Side-chain substitutions in a minibinder against a Deinococcus helix-turn-helix protein

The target is a helix-turn-helix domain-containing protein from Deinococcus.

Target sequence: MKSIPPLSTACPAIVPELLDSKQAAQLLNIGRNQVYELAHCGRLPHIKLGQRLRFPRTALLRWIEQEMAI

Starting sequence of the 84-residue minibinder: MSAPRRAFRMLVRLIRRLISRASSESAIPFKFNAVQLRRAREAGGSRRGLARVARNLERDARNVGMLSRRVRRALRRIRRVIRQ

In silico complex, binder last:
């Protein structure tokens, strides 16, 4: 019986296509409350799934590109 | 040119440099900083608003390991201009 190494490895930076609020906050490097504020005022693309908010990654990135014109 | 307008342009240049040097993933917070900078300008470009953008940019550079001596120097200069 050979030893079983831990299944964990250093996870690659895999970002899900549909982010929850914590993942969106991490992507933008802001607080979760700020994510909710931006979503509720209509300044951050999102999908409502019942009481939950989800943030499509491609929509967020596209929105950033459109909004960063400086 | 006024000090707030000069600080704004300096922030634009620094953010563009950071985006160009970062990986695609590390650049995302800097691109969001650009959104915040544009919003601060639209809100009047106040010294306080620009200083907040500079602080956020420093934090984001630190978090992705890009707070080099050159970047720190640029931020100090920007903060100095904001205070003029």
């Amino acid at each position: 019986m050979k030893s079983i190494p831990p299944l964990s490895t250093a996870c690659p930076a895999i970002v899900p296509e549909l982010l929850d609020s914590k993942q969106a906050a991490q992507l933008l490097n802001i607080g979760r409350n700020q994510v909710y504020e931006l979503a509720h005022c209509g300044r951050l693309p999102h999908i409502k799934l019942g009481q939950r908010l989800r943030f499509p990654r491609t929509a967020l990135l596209r929105w950033i590109e459109q909004e960063m014109a400086i | 040119m006024s000090a707030p307008r000069r600080a704004f342009r300096m922030l634009v240049r620094l953010i563009r440099r950071l985006i160009s040097r970062a990986s695609s993933e590390s650049a995302i917070p800097f691109k969001f900083n650009a959104v915040q900078l544009r919003r601060a300008r639209e809100a009047g470009g106040s010294r306080r608003g620009l200083a907040r953008v500079a602080r956020n940019l420093e934090r984001d550079a630190r978090n992705v390991g890009m707070l080099s001596r050159r970047v720190r120097r640029a931020l100090r200069r920007i903060r100095r201009v904001i205070r003029q």

All structures and binding outcomes described here are computed predictions rather than measurements.

The first variant combines I19L, E25D and R38H, and predicted binding drops sharply. In the starting binder, Ile19 grazes target Met68, Glu25 forms a salt bridge with target Arg57, and Arg38 engages both the side chain and backbone of target Glu67 while resting against Ile70. The variant cannot be placed reliably on the target, and no single substitution can be blamed. The starting design remains the current lead.

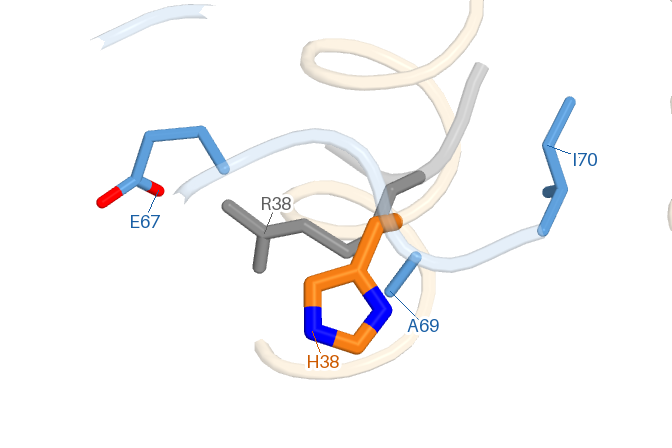
R38H beside target Glu67, Ala69 and Ile70, with the old side chain in gray, the new one in orange and target residues in blue. Here and below, any dashes link polar atoms that lie close in one sampled model; some don't hold up in repeat predictions, and the text doesn't count them.

N63K, in the binder's third helix, is predicted to stabilize the complex. Asn63 hydrogen-bonds to target Asn29; lysine keeps that bond and also packs against the residue, plausibly because its longer chain offers more surface. Elsewhere, binder Arg39 gains contact with target Arg43. This variant becomes the current lead.

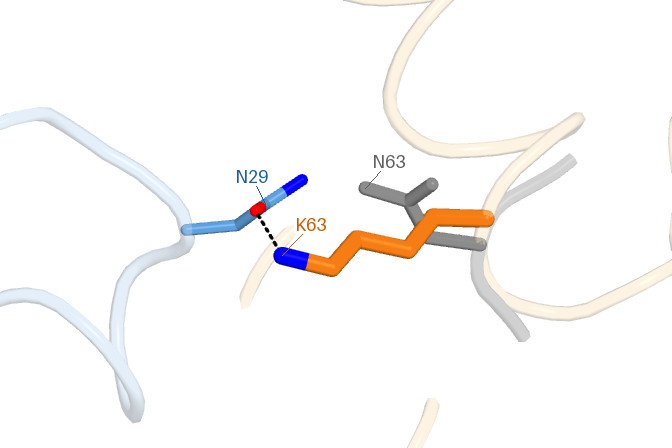
N63K beside target Asn29.

I28L is likely to be highly detrimental to binding relative to the current lead. Ile28, in the binder's second helix, sits against target Leu27 and Leu61. Leucine retains these neighbors and reaches target Ile64, but the salt bridge from binder Glu25 to target Arg57 disappears. Moving the side-chain branch point may disturb the local fit, and isoleucine is kept.

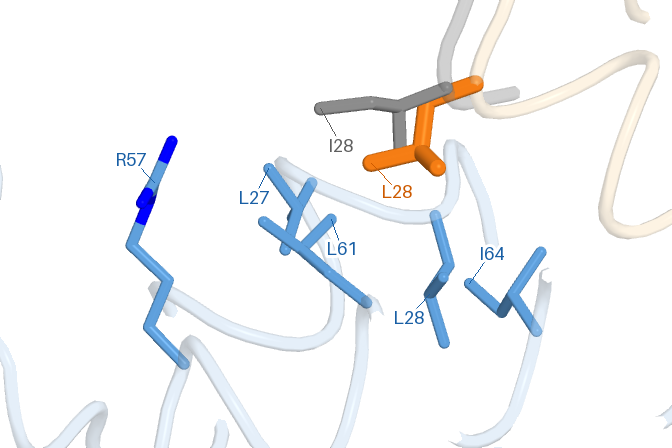
I28L among target Leu27, Arg57, Leu61 and Ile64.

Under D60N, the computed affinity is essentially unmoved. In the binder's third helix, aspartate and asparagine both lie against target Asn29 and hydrogen-bond to it, which suggests that this contact does not need a negative charge. The substitution is not carried forward.

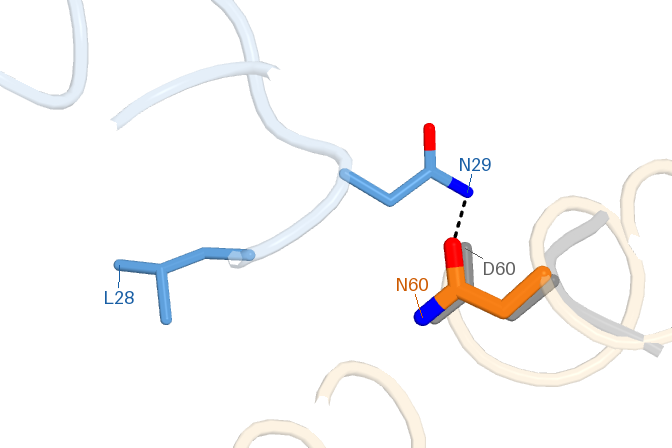
D60N with target Leu28 and Asn29.

With R38L, the binder is expected to bind much more weakly than the current lead. Leucine at this second-helix position can supply neither arginine's salt bridge to target Glu67 nor its hydrogen bond to that residue's backbone. Losing these polar links is a plausible cause, although the variant has no dependable binding geometry to inspect. Arginine stays.

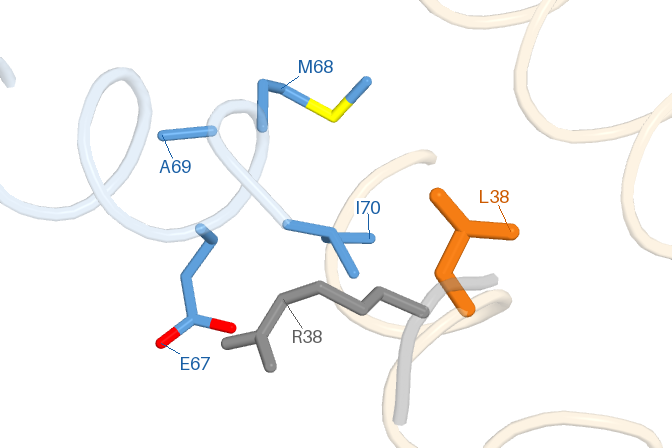
R38L near target Glu67, Met68, Ala69 and Ile70.

The next variant carries R39W, and modelled binding rises. Arg39, in the binder's second helix, lies against target Arg43, bringing like charges together. Tryptophan still touches Arg43 and extends to target Leu38 and Trp63, so the gain probably reflects both relief of repulsion and added nonpolar packing. R39W joins N63K in the current lead.

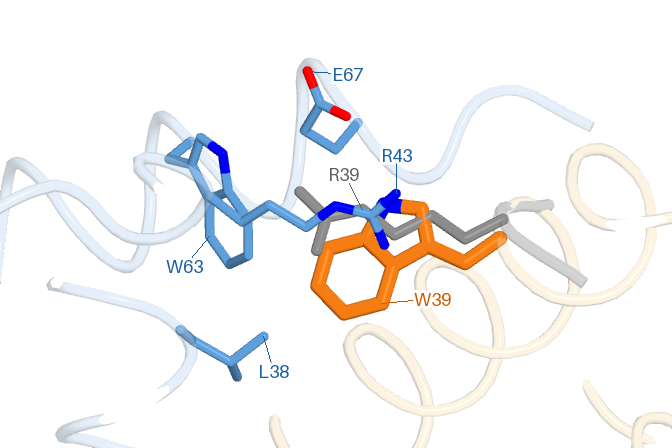
R39W among target Leu38, Arg43, Trp63 and Glu67.

K31G is predicted to destabilize the complex severely. Binder Lys31 lays its chain against target Glu65 and Met68 and pairs its charge with Glu65, whereas glycine only brushes target Ile64 and Met68. The lost packing and salt bridge could explain the decline, and glycine may also loosen the second helix. The variant is discarded.

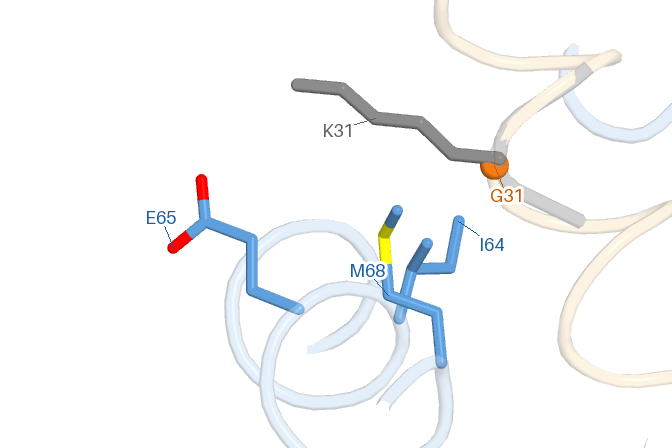
K31G opposite target Ile64, Glu65 and Met68.

R38H, now on its own, is likely to be neutral for binding. The binder gives up arginine's bonds to target Glu67, but histidine hydrogen-bonds to the backbone of target Met68 and Ala69 and packs against Ala69 and Ile70. Binder Ile15 and Arg16 also settle against target Ile70, and binder Lys31 against target Ile64. These contacts appear to compensate, so the salt bridge seems replaceable. The current lead keeps arginine.

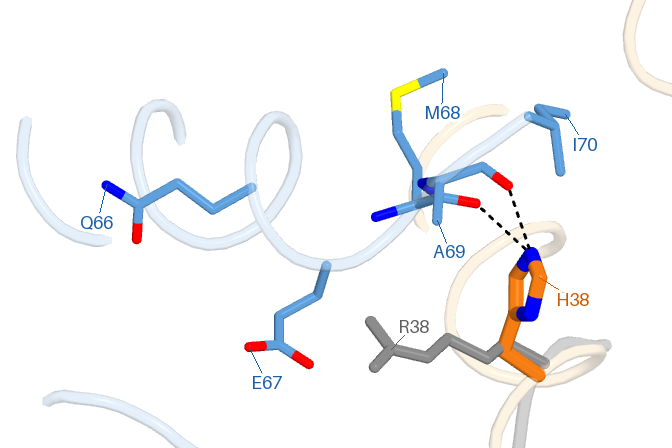
R38H alongside the target segment from Gln66 to Ile70.

Under I28L, this time in the binder carrying Trp39, predicted affinity moves steeply downward. Leucine again adds target Ile64 to the contacts with Leu27 and Leu61, but now no loss appears elsewhere. The contacts do not explain this result, and the salt bridge lost earlier is unlikely to be the whole story. The current lead is unchanged.

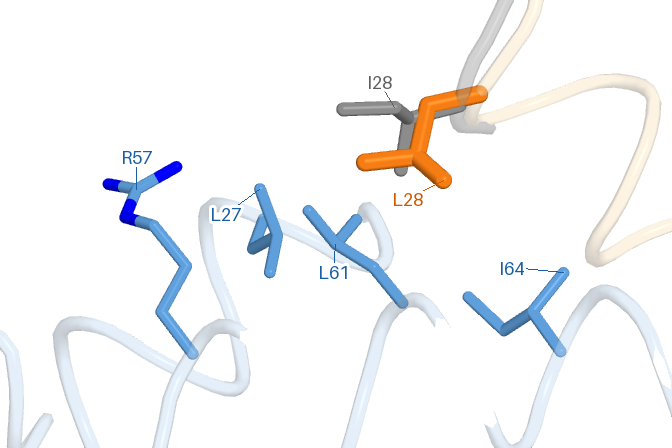
I28L with target Leu27, Arg57, Leu61 and Ile64.

With P29M, the binder is expected to bind far more weakly than the current lead. Its Pro29 makes only glancing contact with target Leu27, yet the methionine variant finds no convincing placement. Proline may matter for the shape it imposes on the second helix, or methionine may be hard to accommodate. Proline is retained.

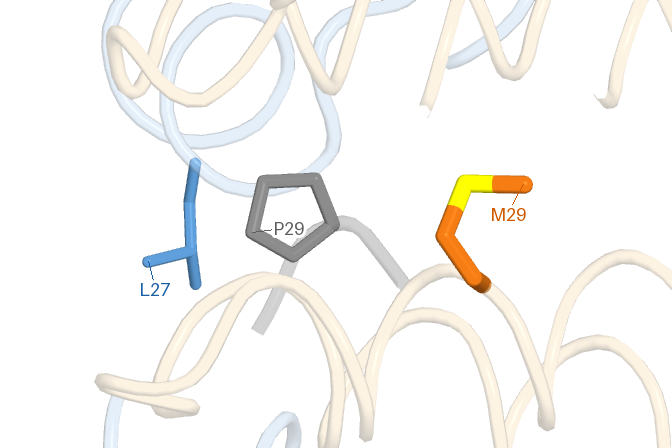
P29M near target Leu27, with the variant superimposed on the earlier design's pose.

Another variant combines R16Y, V35L and K63Q, and modelled binding drops markedly. In the current lead, Arg16 skims target Ile70, Val35 nestles among target Trp63, Ile64, Glu67 and Met68, and Lys63 bonds to target Asn29. Leucine might crowd the space that valine fills, but the new arrangement is too uncertain to interpret and the substitutions are not separated. None is kept.

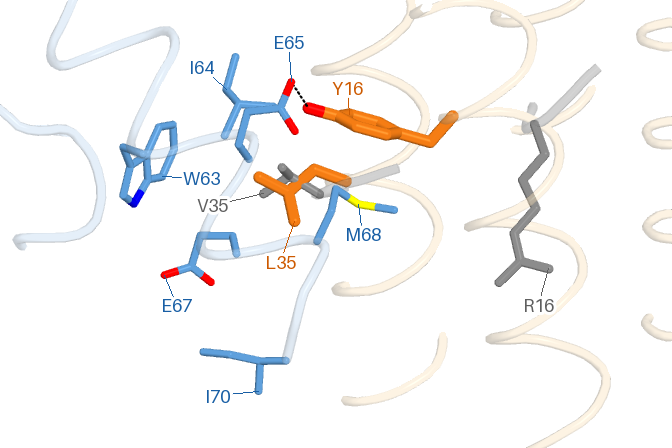
V35L and R16Y with target Trp63, Ile64, Glu67, Met68 and Ile70.

Together, R5E, N33V and D60S are predicted to stabilize the complex. Binder positions 5 and 33, in the first and second helices, make no lasting target contact before or after. Binder Ser60 preserves the hydrogen bond to target Asn29 without aspartate's packing. Binder Lys63 shifts its hydrogen bond from target Asn29 to the backbone of Gln26, and binder Lys31 gains contact with target Ile64. The benefit cannot be assigned to any one substitution, and all three enter the current lead.

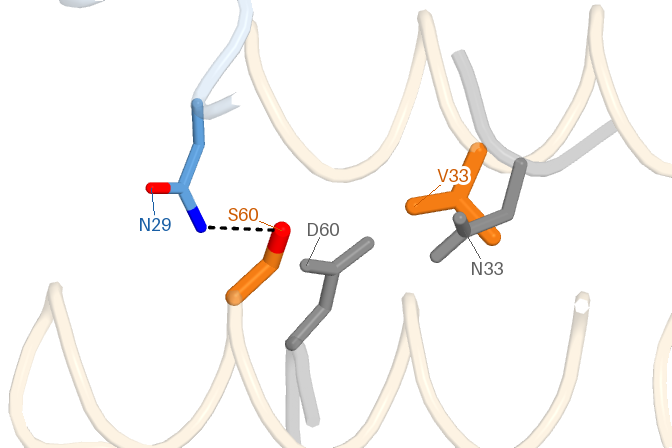
D60S and N33V, shown with target Asn29.

I28Y is likely to be detrimental to binding. Tyrosine touches target Leu27 and Leu61 just as isoleucine does, but binder Val35 loses contact with target Ile64. The bulky ring may hold the neighboring part of the helix away from the target, and it is not adopted.

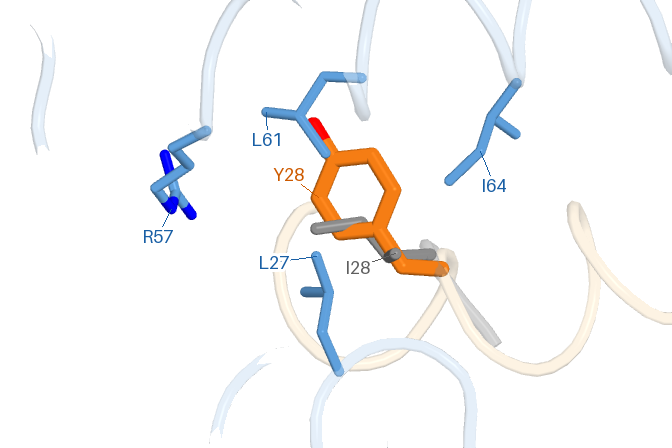
I28Y among target Leu27, Arg57, Leu61 and Ile64.

Under the reversion W39R, computed affinity moves downward. Arginine packs against target Arg43 and Trp63 and adds a hydrogen bond to the Arg43 backbone, but it loses tryptophan's contact with target Leu38 and again puts positive charges side by side. The new bond apparently does not offset these costs, so tryptophan stays.

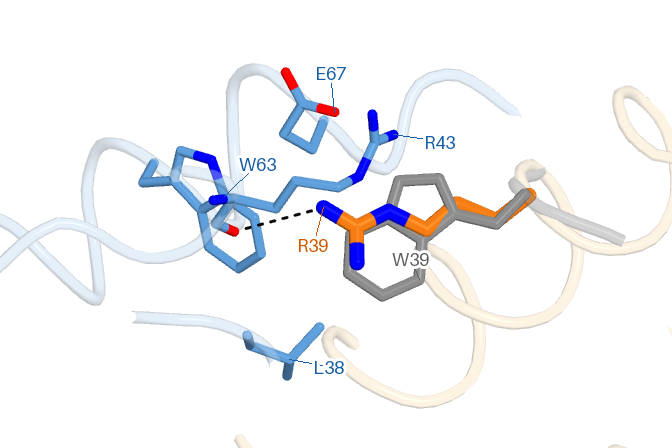
W39R with target Leu38, Arg43, Trp63 and Glu67.

With I28L, F32H and R38E, the binder is expected to bind much more weakly than the current lead, and no reliable complex emerges. I28L is already unfavorable alone. Histidine makes binder position 32 more polar where phenylalanine meets target Leu28, Ile30 and Trp63, while glutamate at position 38 could repel target Glu67, arginine's former partner. Each may contribute, and none is retained.

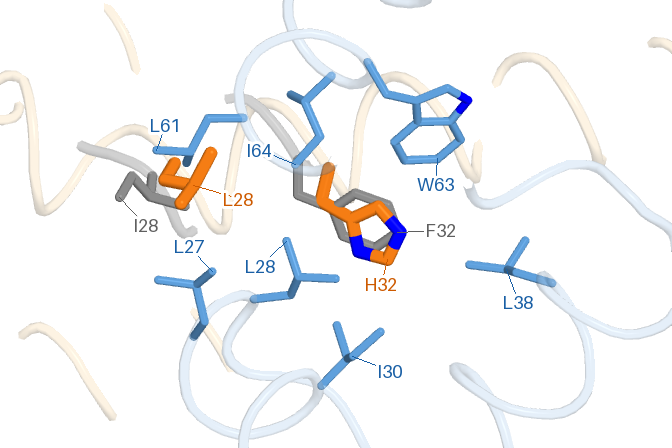
F32H and I28L near target Leu27, Leu28, Ile30, Leu61 and Trp63.

A further variant carries E25Q, I28V and P29Q, and predicted binding drops. In the binder, neutral Gln25 loses the salt bridge to target Arg57, the smaller Val28 still meets target Leu27 and Leu61, and Gln29 rests against target Asn29, which proline only grazes. Binder Lys31 also parts from target Ile64. The missing charge pair is one possible cause, though it is not isolated. The current lead stands.

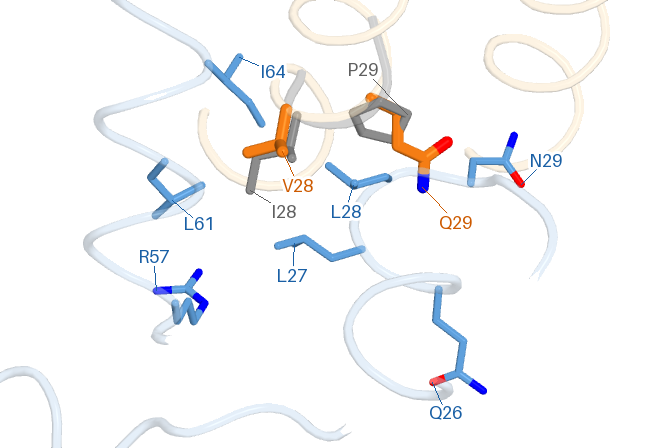
I28V and P29Q with target Leu27, Asn29, Arg57 and Leu61.

F32A is predicted to destabilize the complex greatly. Alanine keeps phenylalanine's contact with target Leu28 but no longer reaches Ile30 or Trp63. Binder Lys31, Trp39 and Lys63 also lose their respective links to target Ile64, Arg43 and Gln26. New hydrogen bonds run from binder Gln36 to the backbone of target Leu28 and Asn29, and from binder Arg59 to Asn29, but they seem a poor replacement for the aromatic packing. Phenylalanine is kept.

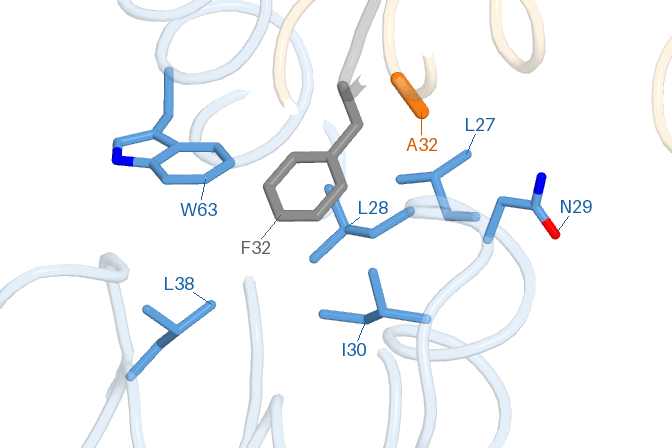
F32A facing target Leu28, Asn29, Ile30 and Trp63.

The combination of V12A, W39E and S60V is likely to be strongly detrimental to binding. Binder Ala12 touches target Ile70 as valine does. Binder Glu39 forms a salt bridge with target Arg43 but gives up Leu38 and Trp63, and binder Val60 contacts target Asn29 without serine's hydrogen bond. Binder Val35 gains contact with target Trp63, while binder Lys63 loses its bond to target Gln26. The combined losses appear to outweigh the new charge pair, and the variant is set aside.

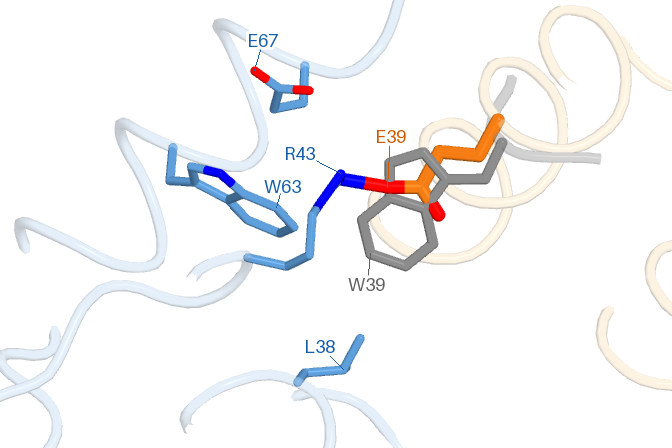
W39E among target Leu38, Arg43, Trp63 and Glu67.

The best design overall carries R5E, N33V, R39W, D60S and N63K. It is predicted to bind far better than the starting design, and its interface is modelled with confidence.

Final sequence: MSAPERAFRMLVRLIRRLISRASSESAIPFKFVAVQLRWAREAGGSRRGLARVARNLERSARKVGMLSRRVRRALRRIRRVIRQ

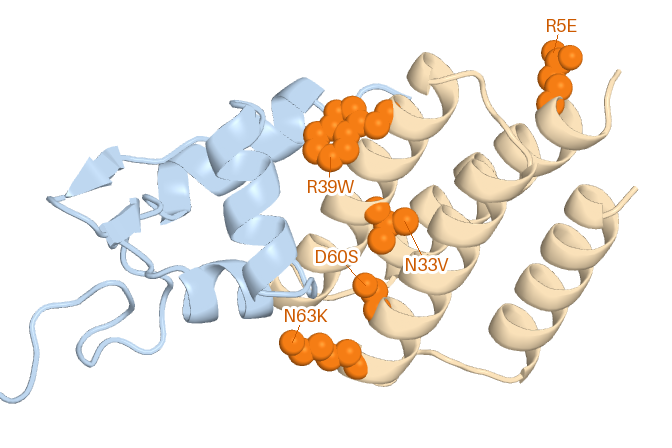
The whole final complex, with the target in pale blue, the binder in pale orange and side chains that differ from the start as orange spheres.

The predictions favor a binder whose second helix presents well-fitted nonpolar side chains to the target's hydrophobic surface. Position 28 prefers isoleucine against target Leu27 and Leu61, position 32 phenylalanine against target Leu28, Ile30 and Trp63, and position 39 tryptophan against target Leu38, Arg43 and Trp63. Binder Ala34 and Val35 fit beside target Met68, and Val12 and Arg16 of the first helix cover target Ile70, although none of these is varied alone.

Around this core, the predictions favor polar partners. Binder Lys31 supplies both packing and a charge opposite target Glu65, and binder Glu25 pairs with target Arg57. Position 38 accepts arginine or histidine, both of which hydrogen-bond to the backbone near the target's C-terminus. In the third helix, Arg59, a small hydrogen-bonding residue at position 60 and lysine at position 63 gather around target Asn29.

The predictions disfavor removing the side-chain bulk of binder Lys31 or Phe32, replacing Pro29 with methionine, placing leucine at position 38, or setting arginine at position 39 against target Arg43. They also disfavor leucine and tyrosine at position 28, where shape appears to matter as much as hydrophobicity, and where an added contact does not bring better predicted binding.